User: The target is the putative HTH-type transcriptional regulator YybR, and the binder is a nanobody. Each chain is numbered sequentially.
Target sequence: MKPNTDIICVKSLKKIMEIFGGKWSFLIMGELHDGAKRFNEMNRNLGISTKALSDALKSLEANGIITRTVYPTSPVTVEYSLTEKGRDFEQVFIEMRNWGMKWLKNDI
Starting nanobody: QVQLQESGGGLVQAGGSLRLSCAASERTASRYPMGWFRQGPGKEREFAAAISWLGFFIYYADSVKGRFTISRDNDKNTVYLQMNSLKPDDTAVYYCAALSPSRAGSLRDPSSIQYWGQGTQVTVSS

The predicted pose of the binder on its target:
């Protein structure tokens, strides 16, 4: 007996919103698609507050979308990069863009 | 094991155009971000362009922005670099690169790149 599709869809959407519902999550992922970056580099590129970036990175890390790597350099180097889970979300960006081009182009 | 093979280099007059291709092995699949680097005479290898695995995110060095266009065709496992309005300063060996999986590398840092093509020479005469 297969599970009820409506219940699985609702649970999946709720989980997705918990991960990506933050204001900056998609932009941070966009910053990371060409590779790992340090905090200050992302902060400069995005032009958002240090607190907003820190909170968004902690949330994305907690959900397995990005990983934080600490290198034992002098001074210590910390880099953020997309996990395979995070990188796989690009297909969803493509479909969101397609929908937006169809329905929202007069608003954009 | 990822294998990358560039083609399309050659001699061209200033103001001309070339299109480079980079064919990736089936093992590379279309799951890797990919890019182009170049190394001019007596210079370090430098970033030129990068593209995410589905092509939604695209990045250019300032020196080529507006003149070069990166694209990919995942059905052919191939990445392209369309180079327009070429200048003598664009003379270089052009290398295809693929970002190794996970958090260790950057297409902005050639020392972190695990997969390189053999390079193709582009020469722009004045």
């Amino acid at each position: 007996m297969k599970p009820n599709t409506d219940i699985i869809c609702v649970k999946s959407l709720k989980k997705i919103m918990e991960i990506f519902g933050g204001k900056w999550s998609f932009l941070i992922m966009g910053e990371l698609h060409d590779g790992a970056k340090r905090f200050n580099e992302m902060n400069r590129n995005l032009g958002i507050s240090t607190k907003a970036l820190s909170d968004a990175l902690k949330s994305l890390e907690a959900n397995g979308i990005i990983t934080r790597t600490v290198y034992p350099t002098s001074p210590v180097t910390v880099e953020y990069s997309l996990t395979e889970k995070g990188r796989d979300f690009e297909q969803v960006f493509i479909e969101m863009r397609n929908w937006g081009m169809k329905w929202l182009k007069n608003d954009i | 094991q990822v294998q990358l093979q560039e083609s399309g280099g050659g001699l061209v007059q200033a103001g001309g155009s070339l299109r480079l291709s980079c064919a990736a092995s089936e093992r590379t699949a279309s799951r890797y971000p990919m890019g182009w680097f170049r190394q001019g005479p007596g210079k370090e290898r430098e970033f030129a362009a990068a593209i995410s695995w589905l092509g939604f995110f695209i990045y250019y060095a300032d020196s080529v922005k507006g003149r070069f266009t990166i694209s990919r065709d995942n059905d052919k496992n191939t990445v392209y670099l369309q180079m327009n309005s070429l200048k003598p300063d664009d003379t270089a060996v052009y290398y295809c690169a693929a970002l190794s999986p996970s958090r260790a590398g950057s297409l902005r840092d050639p020392s972190s790149i695990q997969y390189w093509g053999q390079g193709t020479q582009v020469t722009v005469s004045s």
Structures and outcomes here are all computed, and none has been tested by experiment. The first candidate carries F56Y + S106E, one substitution in CDR2 and one in CDR3. How does it fare?

Model: It is predicted to weaken binding, so the starting design remains the best design so far. The binder's Phe56 packs on target Glu90, Phe93, Ile94 and Arg97, and its backbone hydrogen-bonds to Glu90. Ser106 only grazes target Asp34, Gly35 and Ala36. The model finds no reliable placement for the variant. Glu106 would bring a negative charge near Asp34, a possible source of repulsion, though the pair can't be separated.

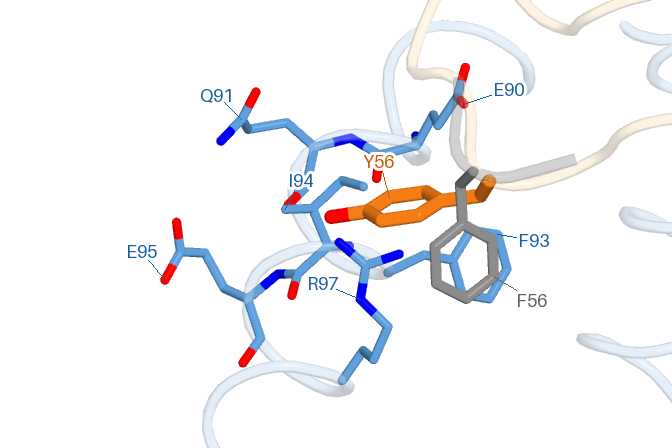
F56Y laid onto the earlier design's pose, with the old side chain gray, the new one orange and target residues including Glu90, Phe93, Ile94 and Arg97 blue. Only one of the repeated predictions is pictured each time, with dashes for its possible hydrogen bonds; a bond that most other predictions lack is treated as absent in the text.

User: What about A29L + W53L + S102D + A104S, which touches all three CDRs?

Model: Predicted affinity increases by a large margin, and all four substitutions carry forward. In the model, Trp53 in CDR2 packs on target Arg87 and Glu90 and hydrogen-bonds to both. Leu53 keeps the packing on Arg87 and a backbone hydrogen bond to Glu90. In CDR3, Ala104 merely grazes target Tyr71, whereas Ser104 hydrogen-bonds to Tyr71 and Glu79, perhaps because serine is polar. Positions 29 and 102 show no steady contact before or after, and binder Pro33 loses its packing on Arg87. Which substitution earns the gain is unresolved.

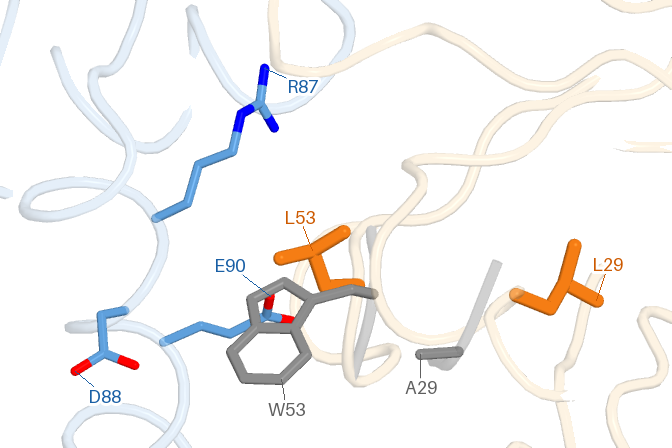
W53L and A29L, shown with target Arg87, Asp88 and Glu90.

User: Now L54H in CDR2 with L107P in CDR3?

Model: This candidate scores far below the best design so far, which stands. Leu54 packs on target Glu90, Gln91 and Ile94, with a backbone hydrogen bond to Glu90. Leu107 packs on target Asp34 and pairs with it backbone to backbone. Neither replacement gets a trustworthy position in the model. Histidine is more polar than leucine, which may suit the contact with Ile94 less well.

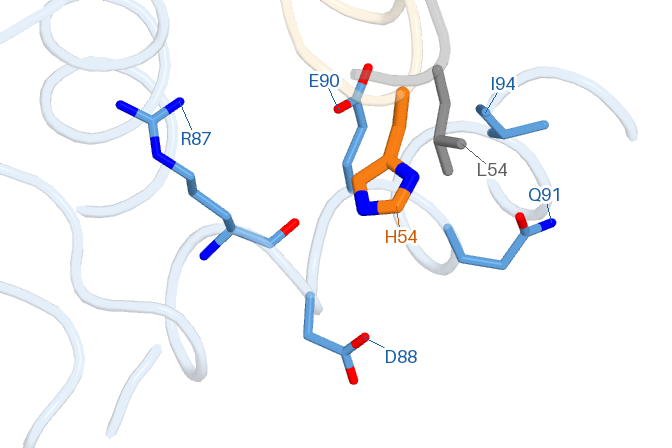
L54H laid onto the earlier design's pose, near target Arg87, Glu90, Gln91 and Ile94.

User: And L54Y + R108N, again pairing CDR2 with CDR3?

Model: By the model, it is much less likely to bind, and neither substitution is kept. Leu54 has the packing and backbone hydrogen bond just described, while the binder's Arg108 forms a salt bridge with target Asp34. The variant's interface is not confidently resolved. Asparagine is uncharged, so giving up that salt bridge is one plausible cost, but Tyr54 may contribute too.

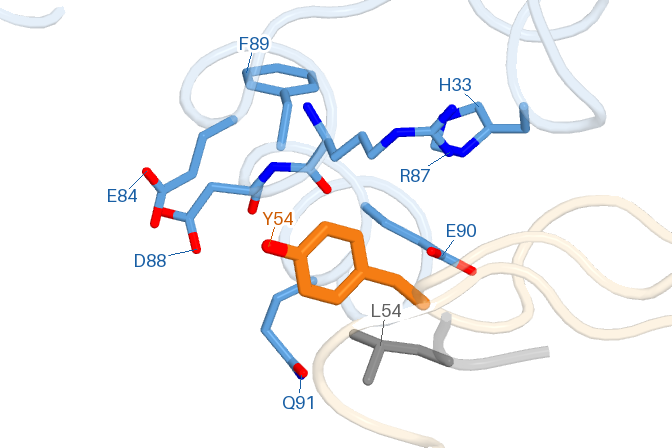
L54Y laid onto the earlier design's pose, with target residues including His33, Arg87, Glu90 and Gln91.

User: How does P33D + A50K + S106Y + L107R do, with one change in CDR1, one in CDR2 and two in CDR3?

Model: It is expected to reduce affinity sharply, leaving the best design so far unchanged. Pro33 lightly touches target His33 and Arg87, Ala50 grazes Asp34, and Ser106 skims Asp34, Gly35 and Ala36. Leu107 makes the firmer contact, packing on and backbone-pairing with Asp34. The variant has no dependable pose. Lys50 and Arg107 carry charge opposite to Asp34's, so simple electrostatics does not explain the drop.

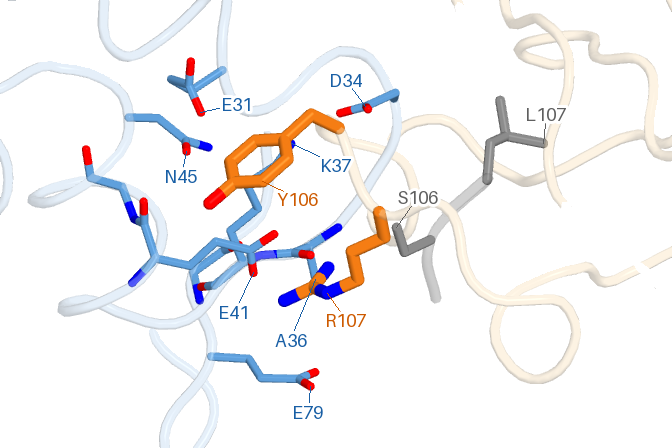
S106Y and L107R laid onto the earlier design's pose, near target Asp34, Ala36, Lys37 and Glu41.

User: Next, L53R + L54F + F57Q in CDR2, together with S104W in CDR3?

Model: Predicted affinity decreases greatly, and none of the four is retained. Leu53 packs on target Arg87, Leu54 covers Glu90, Gln91 and Ile94, and Phe57 packs on Gly30, His33 and Phe93. Ser104 supplies the hydrogen bonds to Tyr71 and Glu79. All of these contacts become uncertain in the variant. Arg53 would place like charges together at Arg87, which may hurt, though four changes at once hide their separate effects.

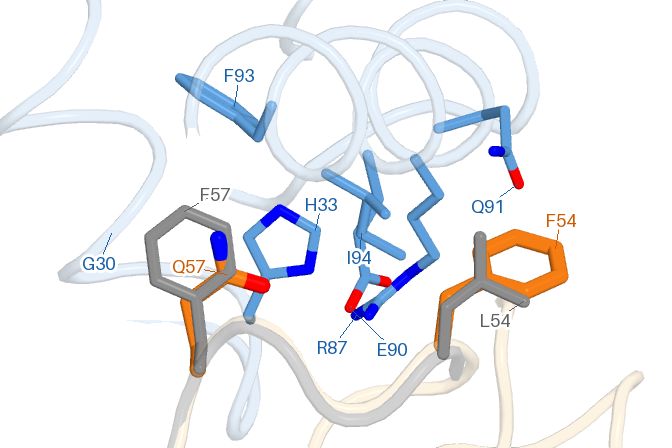
F57Q and L54F laid onto the earlier design's pose, with target Gly30, His33, Glu90, Phe93 and Ile94 among those drawn.

User: What if only the two neighboring leucines change, as L53F + L54F?

Model: The pair scores far below the best design so far, so both leucines stay. Each makes a backbone hydrogen bond to target Glu90; Leu53 also packs on Arg87, and Leu54 on Glu90, Gln91 and Ile94. The model cannot place the phenylalanines with confidence. They are greasy like leucine but larger, so size is a plausible problem, at one position or both.

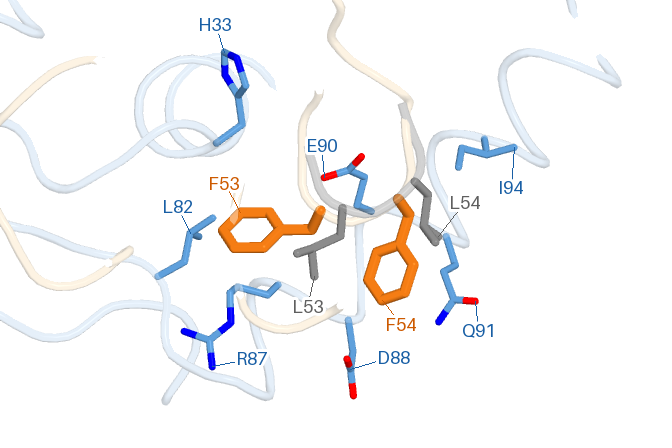
L54F and L53F, shown with target Arg87, Glu90, Gln91 and Ile94.

User: Does S52Y + F56Y, both in CDR2, look any different?

Model: Binding is predicted to weaken severely, and the best design so far holds its place. Ser52 packs on target His33 and hydrogen-bonds to Glu90. Phe56 reaches Glu90, Phe93, Ile94 and Arg97. With both tyrosines present, no clear interface emerges. Tyrosine is far bulkier than serine, so crowding at position 52 is a reasonable guess, but F56Y may share the blame.

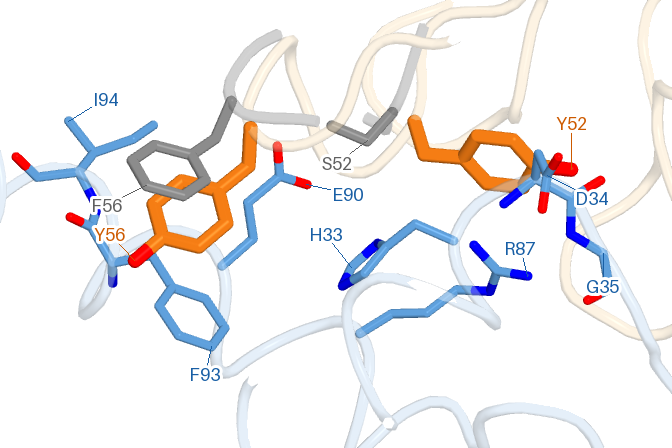
F56Y and S52Y laid onto the earlier design's pose, near target His33, Glu90, Phe93 and Ile94.

User: How about two serines in CDR3, L99S + G105S?

Model: The model rates this candidate much less likely to bind, and it is set aside. Leu99 only brushes target Asp34, Gly35 and Arg87, but Gly105 forms a backbone-to-backbone hydrogen bond with Ala36. The variant's contacts can't be read reliably. Serine adds a side chain where glycine has none, which may crowd this close backbone contact; the effect of L99S isn't isolated.

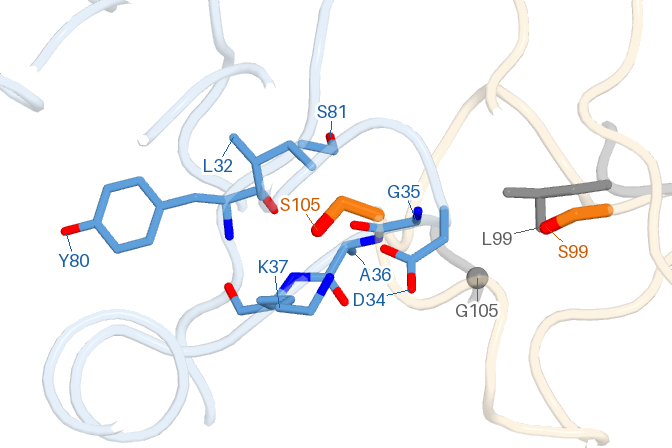
G105S and L99S laid onto the earlier design's pose, with target Asp34, Gly35 and Ala36 among those drawn.

User: Then P33I + L53P + L99R + L107V, spread over the three CDRs?

Model: It is expected to reduce affinity by a wide margin, so nothing carries forward. Pro33 and Leu99 make only light contacts, whereas Leu53 packs on target Arg87 and Leu107 on Asp34, each with a backbone hydrogen bond. The model offers no secure pose for the new set. Arg99 would sit near both Arg87, which repels it, and Asp34, which attracts it, so the contacts give no clear reason.

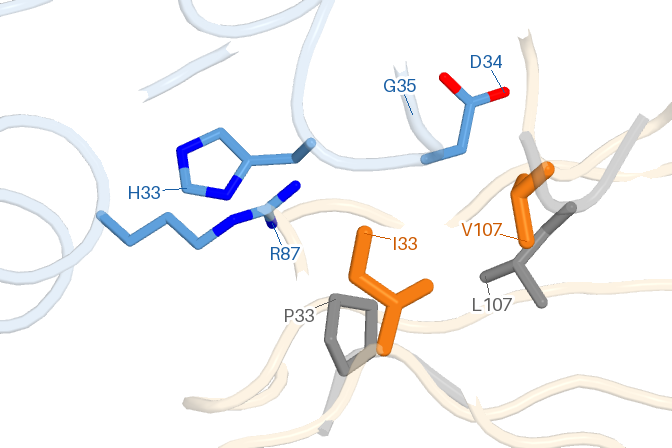
L107V and P33I laid onto the earlier design's pose, near target His33, Asp34, Gly35 and Arg87.

User: What becomes of P33S + F56Y + S104G + S106W, from CDR1 through CDR3?

Model: Predicted affinity falls heavily, and the best design so far is unaltered. Phe56 packs on target Glu90, Phe93, Ile94 and Arg97, and Ser104 hydrogen-bonds to Tyr71 and Glu79. Pro33 and Ser106 touch the target only lightly. The variant isn't placed with confidence. Glycine has no side chain to replace serine's polar group, a likely loss, but the other three changes cloud the picture.

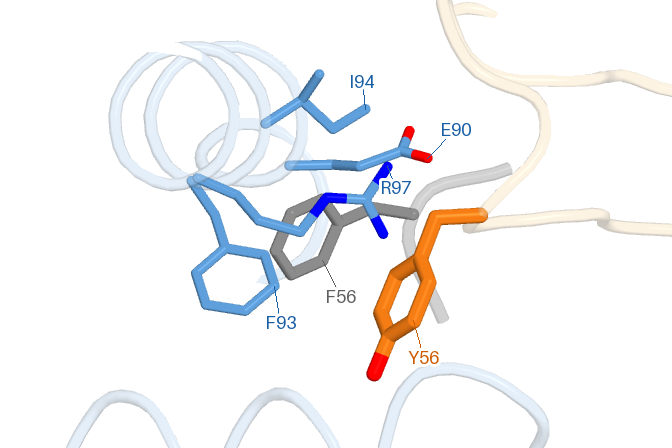
F56Y, shown with target Glu90, Phe93, Ile94 and Arg97.

User: And S52R + F57W, both in CDR2?

Model: This one scores far below the best design so far and is dropped. Ser52 packs on target His33 and hydrogen-bonds to Glu90, while Phe57 packs on Gly30, His33 and Phe93. Neither new side chain gets a credible placement. Arginine's charge is opposite to Glu90's, so charge is not the obvious culprit. Both replacements are larger than the originals, and a lack of room is a plausible reason.

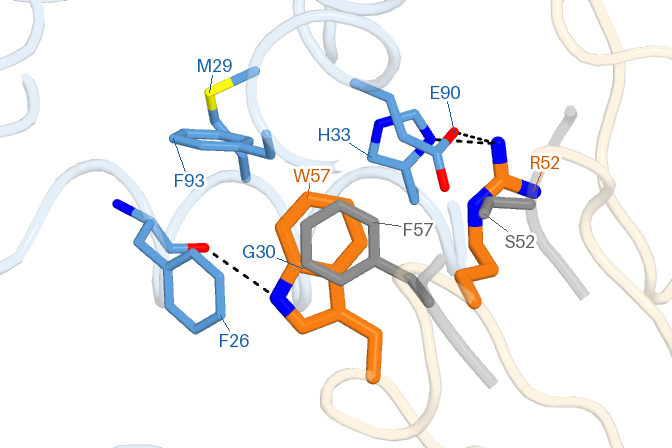
F57W and S52R, shown with target Gly30, His33, Glu90 and Phe93 among others.

User: How does P33I + D109Y fare, one change in CDR1 and one in CDR3?

Model: It is predicted to strengthen binding, a plain improvement, and both substitutions join the best design so far. Ile33 packs on target Asp34, where Pro33 only brushed His33 and Arg87. Asp109 had no steady contact; Tyr109 hydrogen-bonds to Glu41, and removing a negative charge near that residue may help. Elsewhere, binder Phe57 adds packing on Glu90, Tyr59 a hydrogen bond to Asp34's backbone, and Pro101 packing on Arg87. Leu53 loses its packing and hydrogen bond, and Ser104 its hydrogen bond to Tyr71. The two substitutions' shares remain unknown.

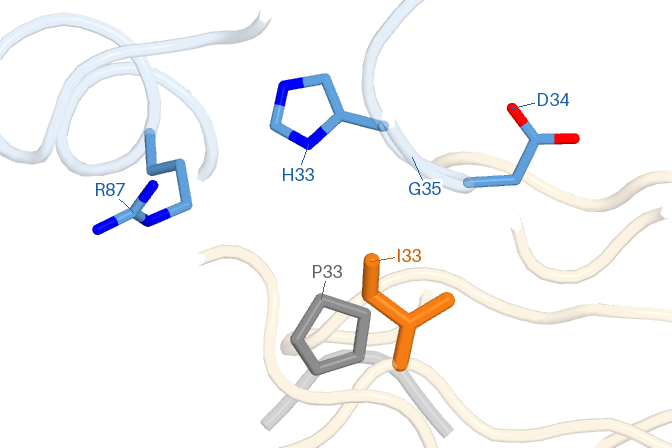
P33I, shown with target His33, Asp34, Gly35 and Arg87.

User: From there, what does L54V + D102Q + S104K + S106Y do, with three of its changes in CDR3?

Model: By the model, it is far less likely to bind, and all four are rejected. Leu54 still packs on target Glu90, Gln91 and Ile94. Asp102 now forms a salt bridge with Arg87, Ser104 packs on Tyr71 and hydrogen-bonds to Glu79, and Ser106 packs on Gly35. The variant's pose is unreliable. Glutamine carries no charge and cannot keep the salt bridge, which may account for part of the drop.

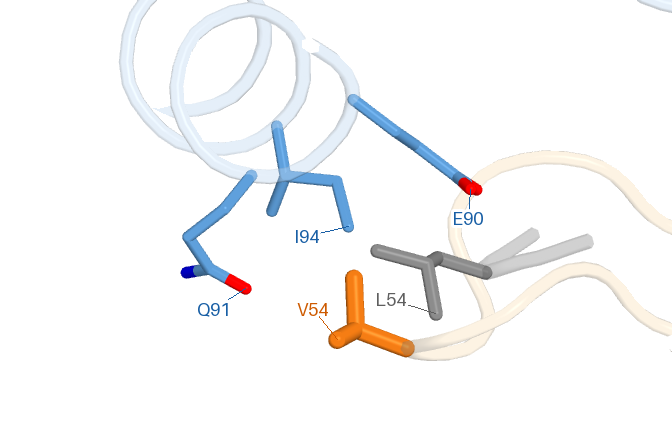
L54V, shown with target Glu90, Gln91 and Ile94.

User: What about G55S + F57L in CDR2 with L99G + L107S in CDR3?

Model: A large loss of affinity is predicted, and the best design so far remains in place. Gly55 makes a backbone hydrogen bond to target Glu90, and Phe57 packs on Gly30, His33, Glu90 and Phe93. Leu99 barely reaches Asp34, but Leu107 pairs with its backbone. No convincing interface replaces these. Leucine lacks phenylalanine's aromatic ring, which may leave Phe93 and its neighbors less well covered, although no single change is isolated.

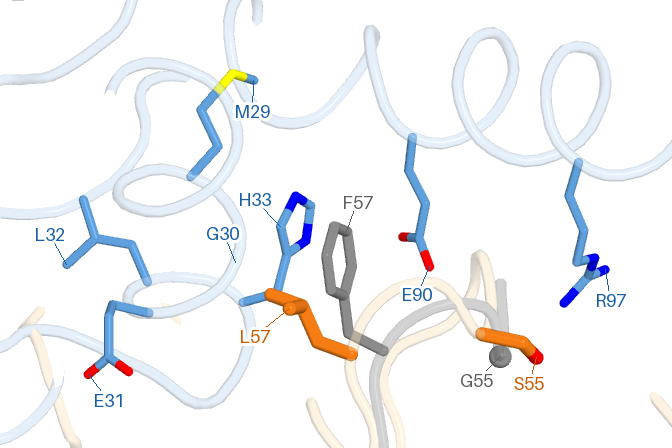
F57L and G55S laid onto the earlier design's pose, near target Gly30, His33, Glu90 and Arg97.

User: And L53Y + L54D + Y59I in CDR2, joined by L107W in CDR3?

Model: It is expected to reduce affinity drastically, and none is adopted. Leu53 touches target Arg87 and Glu90 only faintly here. Leu54 packs on Glu90, Gln91 and Ile94; Tyr59 packs on His33 and Asp34 and hydrogen-bonds to the backbones of Gly30 and Asp34; Leu107 backbone-pairs with Asp34. The model loses a confident view of them all. Asp54 would face Glu90 with like charge, a probable penalty among several possible ones.

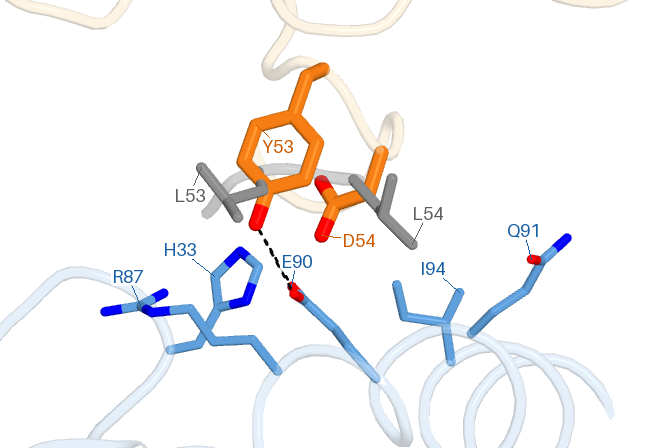
L54D and L53Y, shown with target His33, Arg87, Glu90, Gln91 and Ile94.

User: How does L99H + I113V compare, both in CDR3?

Model: It scores above the best design so far, a plain gain, and both substitutions carry forward. His99 still touches the target lightly, at Asp34 and Gly35, where Leu99 touched only Asp34. Position 113 has no steady contact before or after. Binder Leu53 regains its packing on Arg87, and Ser106 now packs on Asp34. Histidine's polarity may suit the spot near Asp34, but such slight direct changes don't fully explain the result.

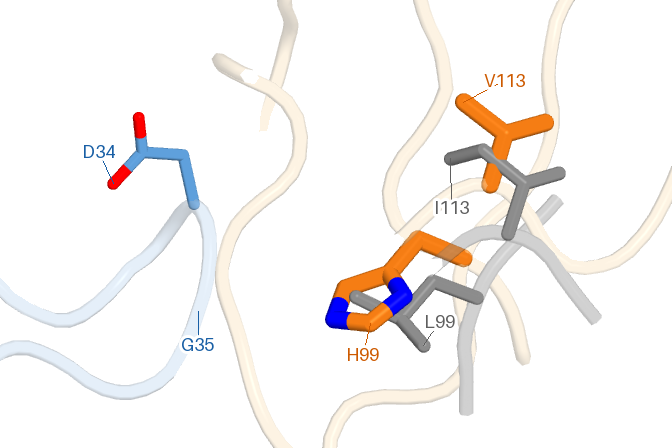
L99H and I113V, shown with target Asp34 and Gly35.

User: Does S52V + L53I, a conservative-looking pair in CDR2, hold up?

Model: Binding is predicted to weaken dramatically, so Ser52 and Leu53 both stay. Ser52 packs on target His33 and hydrogen-bonds to Glu90, while Leu53 packs on Arg87. The variant has no well-defined pose. Valine lacks serine's polar group and cannot keep its hydrogen bond, a likely cost. Isoleucine is as greasy as leucine and much the same size, so the contacts say little about its part.

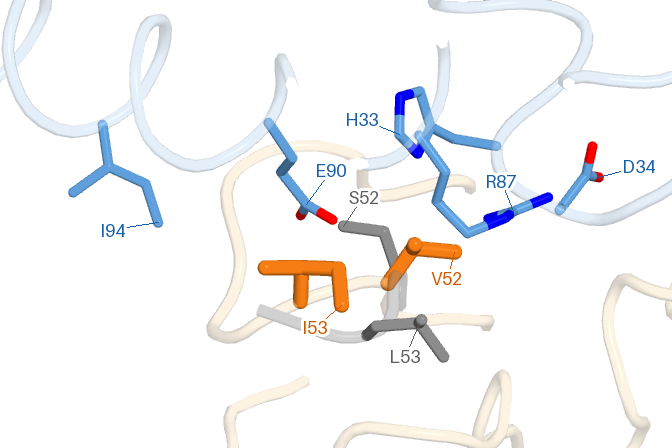
S52V and L53I laid onto the earlier design's pose, near target His33, Arg87, Glu90 and Ile94.

User: And L54R + F56Y + F57Y in CDR2 with G105S in CDR3?

Model: This candidate falls far below the best design so far, by the model, and is discarded. Leu54, Phe56 and Phe57 together cover target Gly30, His33, Glu90, Gln91, Phe93, Ile94 and Arg97. Gly105 backbone-pairs with Ala36 and also makes a backbone hydrogen bond to Glu79. The variant gives no dependable contacts. The two tyrosines add polar groups beside greasy Phe93 and Ile94, which may count against them, but the four effects can't be untangled.

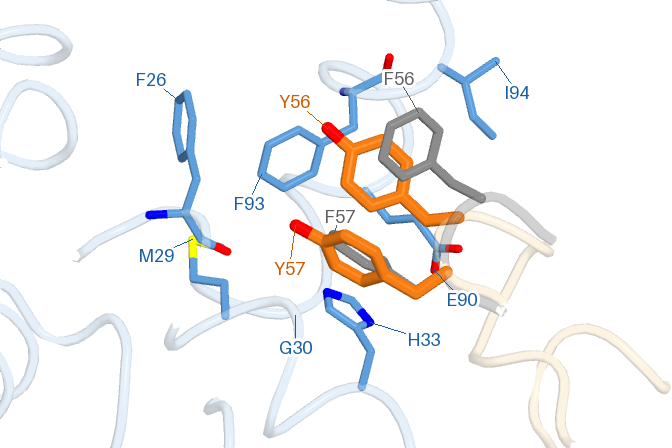
F57Y and F56Y laid onto the earlier design's pose, with target Gly30, His33, Glu90, Phe93 and Ile94 among those drawn.

User: Which design is the best overall?

Model: The one completed by L99H + I113V. It also carries A29L, W53L, S102D, A104S, P33I and D109Y, and its predicted affinity is far above the starting design's.
Best design: QVQLQESGGGLVQAGGSLRLSCAASERTLSRYIMGWFRQGPGKEREFAAAISLLGFFIYYADSVKGRFTISRDNDKNTVYLQMNSLKPDDTAVYYCAAHSPDRSGSLRYPSSVQYWGQGTQVTVSS

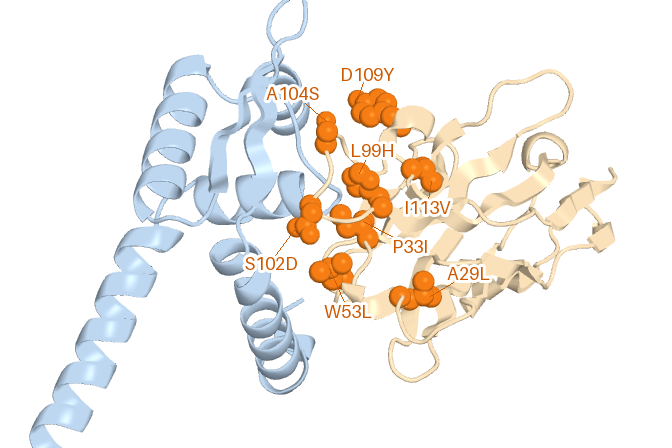
The whole final complex, with the target pale blue, the binder pale orange, and side chains that differ from the start as orange spheres.

User: So what does this target want from a binder?

Model: The predictions favor a compact, mostly greasy CDR2 against the target's helical residues Glu90, Phe93 and Ile94. Leucine is the best choice seen at 54: larger, smaller, polar and charged replacements all appear in failed candidates. Phenylalanine is favored at 56 and 57, small polar serine at 52, and leucine at 53, near Arg87. Glycine at 55 and tyrosine at 59 are also worth keeping, though each was varied only once, in company.

In CDR3, the modelled backbone pairing of Gly105 with Ala36 and Leu107 with Asp34 argues for leaving both alone. Serine at 104 suits Tyr71 and Glu79, and a small serine at 106 looks safer than the bulky or acidic replacements. Tyrosine at 109 can reach Glu41, and isoleucine at 33 can pack on Asp34, although P33I also appears in a failed set. Position 99 accepts histidine, but its contact is light.

What to avoid, on these predictions, is bulk at 52, negative charge facing Glu90 or Asp34, positive charge facing Arg87, and loss of the polar group at 52 or 104. Because every candidate combines substitutions, these are leanings rather than proven single effects.